Designing a nanobody against a conserved Sulfolobus acidocaldarius protein

Target, a conserved protein from Sulfolobus acidocaldarius: MRLFKLEKKQNQLEIINNTPKKVLLRRVALSYEVTTFGYEMERVPKLITEEVSLEKEVEPEKSIRIPLKLDTLKRVSIVYRAEDSDITLREDIDL

Starting nanobody, numbered sequentially along its chain: QVQLVESGGGLVQAGGSLRLSCAASGFTVSTNSMYWYRQAPGKEREWVAAILRKGGKTRYADSVKGRFTISRDNAKNTVYLQMNSLKPEDTAVYYCNVWKIYRDARLDFYWGQGTQVTVSA

Structure prediction before any mutation:
Amino acid sequence: MRLFKLEKKQNQLEIINNTPKKVLLRRVALSYEVTTFGYEMERVPKLITEEVSLEKEVEPEKSIRIPLKLDTLKRVSIVYRAEDSDITLREDIDL
Amino acid sequence: QVQLVESGGGLVQAGGSLRLSCAASGFTVSTNSMYWYRQAPGKEREWVAAILRKGGKTRYADSVKGRFTISRDNAKNTVYLQMNSLKPEDTAVYYCNVWKIYRDARLDFYWGQGTQVTVSA
Repeated sequence: MRLFKLEKKQNQLEIINNTPKKVLLRRVALSYEVTTFGYEMERVPKLITEEVSLEKEVEPEKSIRIPLKLDTLKRVSIVYRAEDSDITLREDIDL
Repeated sequence: QVQLVESGGGLVQAGGSLRLSCAASGFTVSTNSMYWYRQAPGKEREWVAAILRKGGKTRYADSVKGRFTISRDNAKNTVYLQMNSLKPEDTAVYYCNVWKIYRDARLDFYWGQGTQVTVSA
């Protein structure tokens, strides 16, 4: 079961609450793959991570949008709390 | 340990009604939020209705709001889905579900085997 649906549109990520629960999205970590060059000019892939503080409530079937810095998004980590629990959870999504 | 057993599915004409039942064992329905999901052929499983443990608040997907009603009978440890004004697009396997959130931040989902609902035009 997929708790959050992700839609990537050019420079934005839409995070859709695909649960029957209201969720508090606390923060999101966005991991981008970038190409760097080694000493011999070889291509070296590298992940860089941006953390985005949100603290936004999202109703079932509703969404938020987050700006993306790069078009090479590889991983999204969503830190959230569901409305009937006091436990903070994490959902990791590879693209 | 945790078990969910759905029943009450069947073939029904559009506009008809069905009541689904979910018998639970290994936990108490009154102290857990309970859910109905459905999965049509070739589609992802989607939530349909929720009854939350706190206050028994109910919630419905937009596609079923006003037609479906979730309820529970604590004495029978059973959750129900009353489905009225059924449409062919309600055709799916319906699943009962419970979320278990543990103090160590683990989240487990428990599913029943599902019950088929087929709505003919």

All structures and binding outcomes here are computational estimates, and none has been measured.

Step 1. What happens when the nanobody's CDR3 takes I to R at position 101, Y to H at 102 and F to W at 109? Result: Computed binding drops sharply, and the starting design remains the baseline. The model cannot place the variant reliably. Nanobody I101 lay against target I87 and L89, and F109 against target M1 and L3, while Y102 was peripheral. A charge and a larger ring may fit these hydrophobic patches poorly.

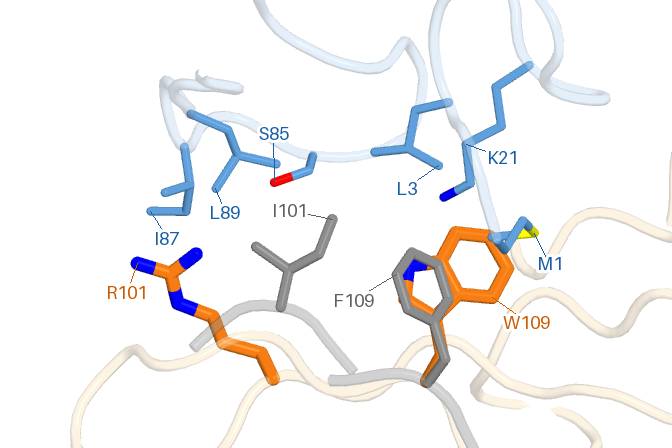
Nanobody I101R and F109W, overlaid on the baseline pose near target M1, L3, I87 and L89, with old side chains gray, new ones orange and target residues blue. Each close-up shows one of several predicted models, with close polar atoms joined by dashes; the text follows the consensus of the predictions, so the two can differ.

Step 2. How about S to Y at position 33, Y to W at 35 and Y to F at 102? Result: The variant ranks far lower and has no dependable pose. In CDR1, S33 hydrogen-bonded to target D84, while Y35 rested against target P20 and K21 and hydrogen-bonded to the latter. Larger side chains could crowd this polar spot.

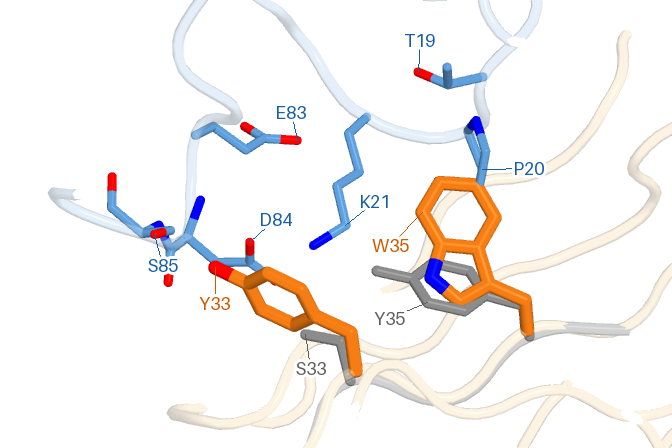
S33Y and Y35W, overlaid on the baseline pose near target P20, K21 and D84.

Step 3. What follows from R to L at position 59, Y to G at 102 and L to N at 107? Result: By the model, this design is much less likely to bind, and its placement is uncertain. R59 in CDR2 formed a salt bridge with target E83, hydrogen-bonded to the target backbone at P20 and touched P60. Leucine cannot supply those polar links, a plausible cost given that the other mutated residues only grazed the target.

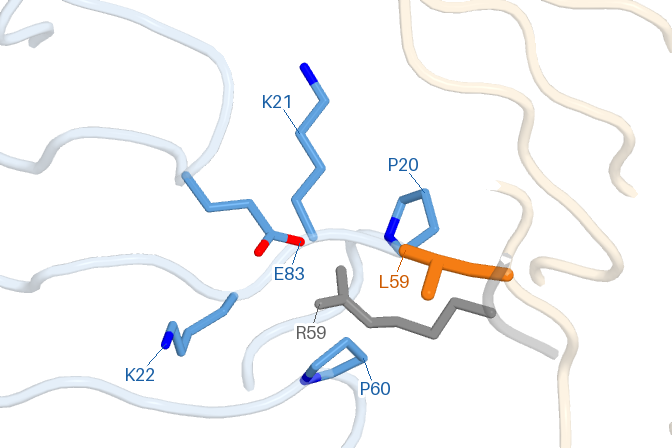
R59L beside target P20, P60 and E83.

Step 4. How does CDR3 respond to A to M at position 105 and F to L at 109? Result: The pair badly underperforms in silico, with no convincing complex. A105 sat at the fringe of target residues 87 to 89, and F109 covered target M1 and L3. Both replacements are hydrophobic, and the old contacts do not explain so large a fall.

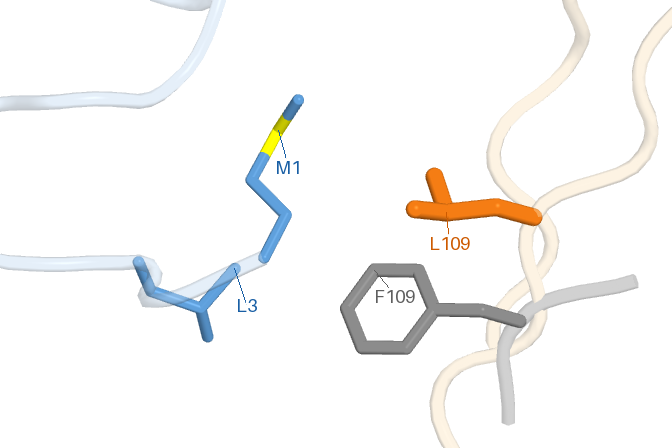
F109L beside target M1 and L3.

Step 5. What comes of Y to D at position 35 with L to V at 52? Result: These mutations are predicted to diminish binding greatly, leaving the pose unresolved. Aspartate might seem a partner for target K21, but it removes the ring that met P20 and K21 and brings negative charge near target D84. Nanobody L52 only brushed target E83.

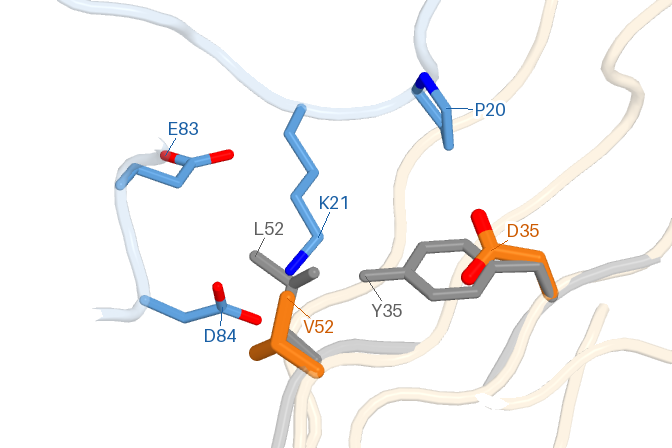
Y35D and L52V, overlaid on the baseline pose near target P20, K21, E83 and D84.

Step 6. What about K to I at position 57, I to P at 101 and F to I at 109? Result: Computed binding goes up, and this design becomes the baseline. The mutated CDR3 residues actually touch less: P101 keeps target I87 but loses L89, and I109 keeps target M1 but loses L3. Position 57 has no lasting contact either way. Elsewhere, nanobody W47 gains a hydrogen bond to target E61, A50 and L52 settle against target P20 and K21 respectively, and D62 no longer sits near the like-charged target E61. R59 loses its links to target P20 and P60. Proline may stiffen CDR3 and help the nanobody seat, but no mutation can be credited alone.

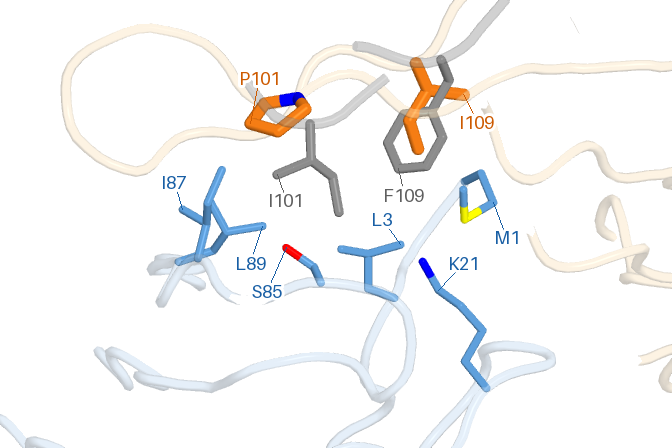
I101P and F109I beside target M1, L3, I87 and L89.

Step 7. Where do R to K at position 59, W to Y at 99 and P to A at 101 lead? Result: The design ranks far below the baseline and cannot be positioned with confidence. W99 in CDR3 spanned target M1, L3 and T19 through K21, a surface that tyrosine may be too small to cover. Alanine also frees the backbone beside target I87, and lysine alters the partner of target E83.

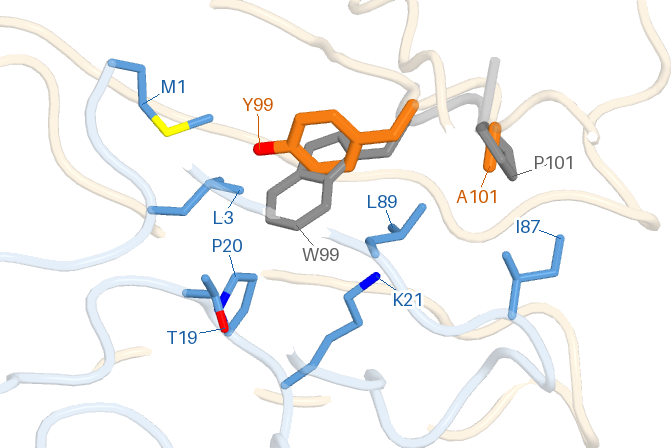
W99Y and P101A, overlaid on the baseline pose near target M1, L3, K21 and I87.

Step 8. What is the effect of R to K at position 53 and P to I at 101? Result: Computed binding goes down steeply. K53 touches target D84 but lacks arginine's hydrogen bond to its backbone, while I101 still meets target I87. The pose shifts: nanobody Y35 loses a hydrogen bond to target D84, and W47 loses its contact with target T19 and its bond to E61. Either the arginine or the proline may have been steadying the arrangement.

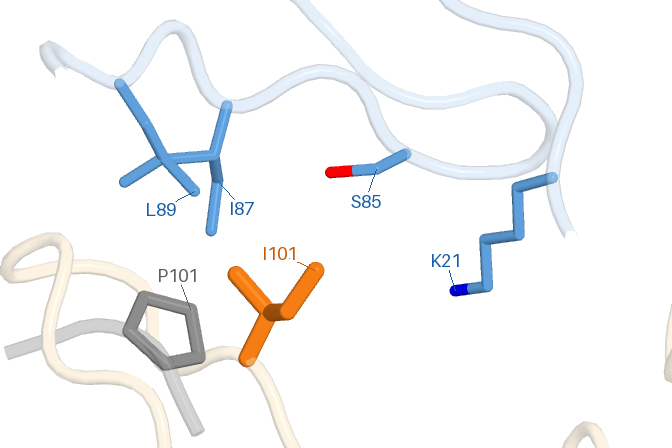
P101I beside target I87 and L89.

Step 9. How does the nanobody fare with K to R at position 54, T to I at 58 and D to E at 104? Result: It outperforms the baseline in silico and replaces it. K54 in CDR2 hardly reached target E83, whereas R54 lies along target D84 and S85 and forms a salt bridge with D86. Nanobody R59 regains its bond to the target backbone at P20. Positions 58 and 104 make no stable contact, so arginine's reach into this acidic loop is the likeliest explanation, though it is not isolated.

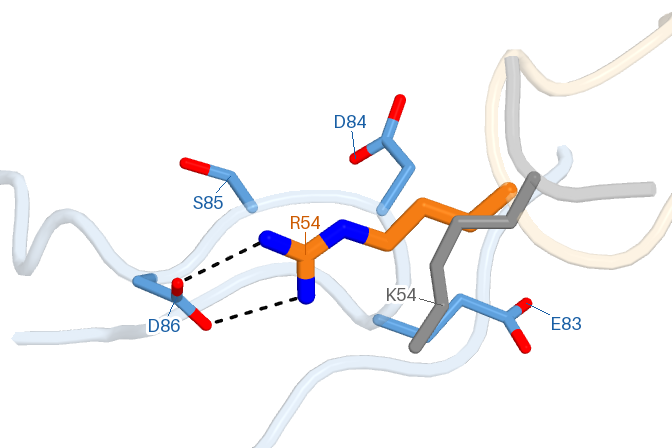
K54R beside target E83, D84, S85 and D86.

Step 10. What do S to R at position 33, Y to E at 35 and R to V at 59 do? Result: Binding becomes far less likely by the model, which finds no trustworthy pose. S33 and Y35 both hydrogen-bonded to target D84, and R59 paired with target E83. Arginine may be too bulky at 33, glutamate may be repelled by D84, and valine cannot form a salt bridge.

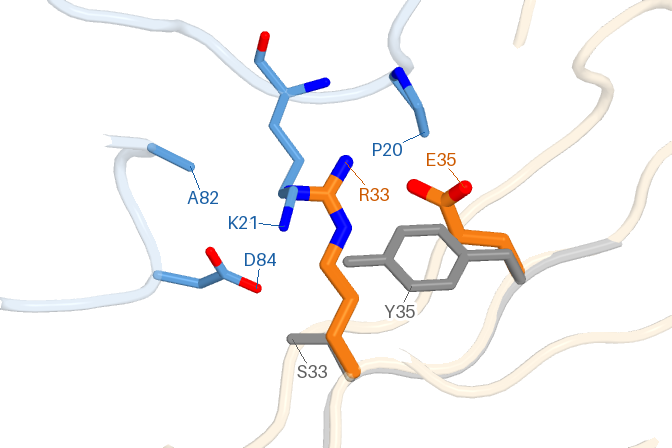
S33R and Y35E, overlaid on the baseline pose near target P20, K21 and D84.

Step 11. And L to G at position 52, R to E at 54 and I to M at 109? Result: A large loss of binding is predicted, with no settled placement. Glycine removes the side chain that rested against target K21, E83 and D84. Glutamate reverses the charge facing target D86, probably causing repulsion. The role of methionine, replacing the isoleucine beside target M1, is unclear.

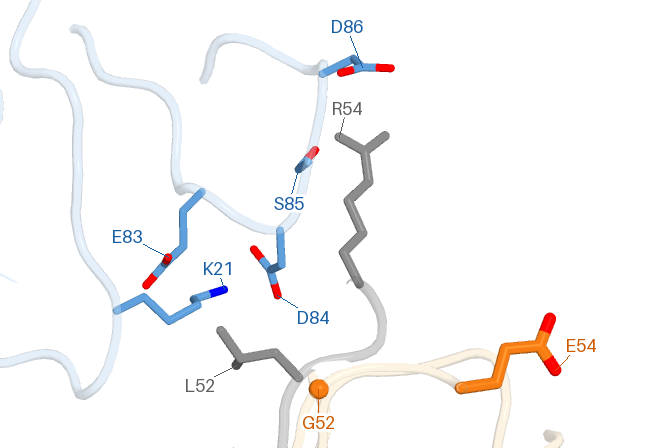
L52G and R54E, overlaid on the baseline pose near target K21, E83, D84 and D86.

Step 12. What happens with R to Q at position 54 and A to Y at 105? Result: The pair is predicted to boost binding and is carried forward as the baseline. Q54 touches target D84 but gives up S85 and the salt bridge to D86. A105 made a backbone hydrogen bond with target R90; Y105 instead lies across target T88, L89 and R90. Nanobody P101 and R59 regain target L89 and P60 respectively, while L52, W99 and L107 shed some contact. The ring's broad coverage of this target strand may outweigh the losses, although neither mutation is tested alone.

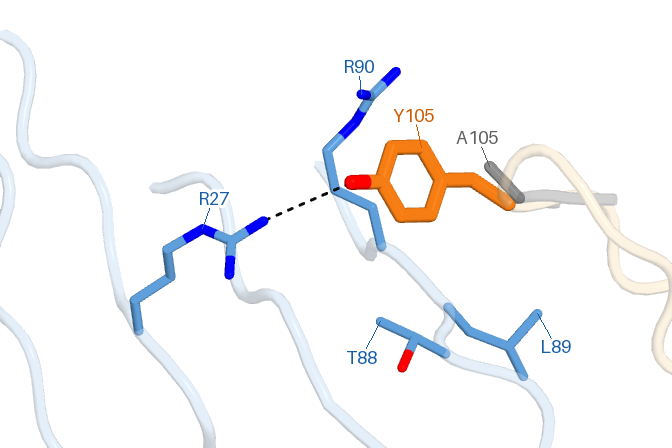
A105Y beside target T88, L89 and R90.

Step 13. How do S to D at position 33, L to M at 52 and I to L at 109 compare? Result: They rank much lower, and the model offers no reliable complex. Aspartate puts a negative charge where serine bonded to target D84, a likely clash. The subtler swaps reshape the side chains that met target K21 and E83 (position 52) and M1 (position 109), and may contribute too.

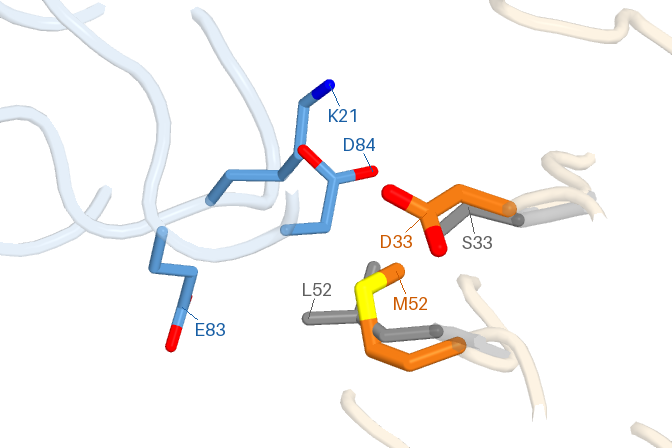
S33D and L52M, overlaid on the baseline pose near target K21, E83 and D84.

Step 14. What results from L to Y at position 52, Q to N at 54 and Y to Q at 102? Result: The variant underperforms heavily in silico. Y52 keeps target K21 and E83, adds D84 and hydrogen-bonds to E83. However, the shorter N54 lets go of target D84, R59 loses its bond to the target backbone at P20, and P101 leaves target L89. Position 102 stays marginal. These changes only partly account for the size of the drop.

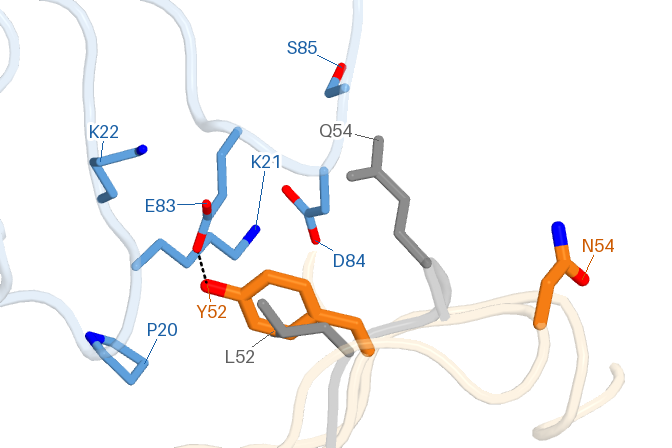
L52Y and Q54N beside target K21, E83 and D84.

Step 15. What about I to K at position 57 with R to K at 59? Result: Computed binding goes down. I57 only skimmed target E83, and K57 forms a salt bridge with it. K59 keeps its own bridge to E83 and the bond to the target backbone at P20, but loses P60. The lysines may compete for the same carboxylate, so the added bridge could be worth little.

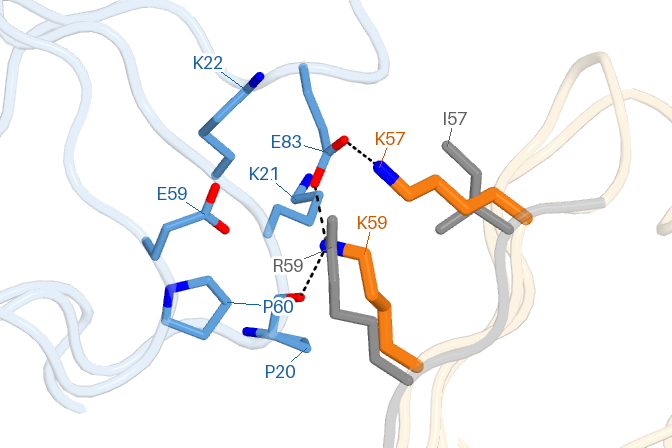
I57K and R59K beside target P20, P60 and E83.

Step 16. How does I to K at position 57 fare alongside I to F at 109? Result: This design is less likely to bind, by the model. K57 again pairs with target E83, and F109 reaches target L3 as well as M1. Nanobody R59 and W99 gain contact with target P20. Meanwhile P101 loses target L89, and Y105 loses target T88 while gaining a backbone bond to R90. A looser fit along that strand may be the cost, or K57, shared with step 15, may be responsible.

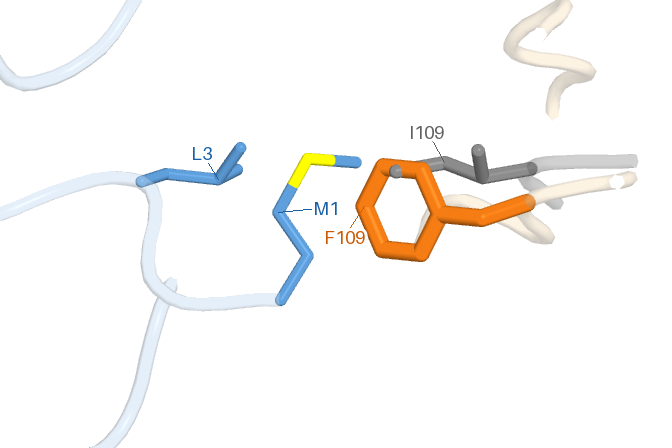
I109F beside target M1 and L3.

The best design is that of step 12, which ranks far above the start and has a confidently predicted interface. It carries Q54, I57, I58, P101, E104, Y105 and I109.

Final nanobody: QVQLVESGGGLVQAGGSLRLSCAASGFTVSTNSMYWYRQAPGKEREWVAAILRQGGIIRYADSVKGRFTISRDNAKNTVYLQMNSLKPEDTAVYYCNVWKPYREYRLDIYWGQGTQVTVSA

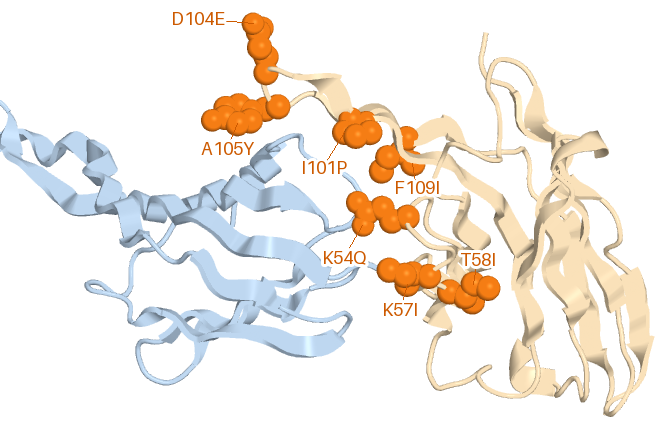
The final complex, with the target pale blue, the nanobody pale orange and side chains that differ from the start as orange spheres.

What does this target want from a binder? At its acidic E83 and D84 loop, the predictions favor hydrogen-bonding and positive partners: small S33, aromatic Y35, R53 and R59, with neutral Q54 alongside. Around target T19 to K21, they favor the broad rings of Y35, W47 and W99 plus aliphatic A50 and L52, with W47 also bonding to target E61. Target M1 is covered by nanobody Y37, W99, I109 and W111. Along target I87 to R90, the preferred set is rigid P101, aromatic Y105 and hydrophobic L107.

The predictions disfavor designs with acidic residues at nanobody positions 33, 35 or 54, bulk at 33, or replacements for L52, R53, R59, W99 or P101. Because mutations always come in groups, these preferences are inferences. Extra contact is no guarantee either: designs with a salt bridge from K57 or a hydrogen bond from Y52 still rank lower.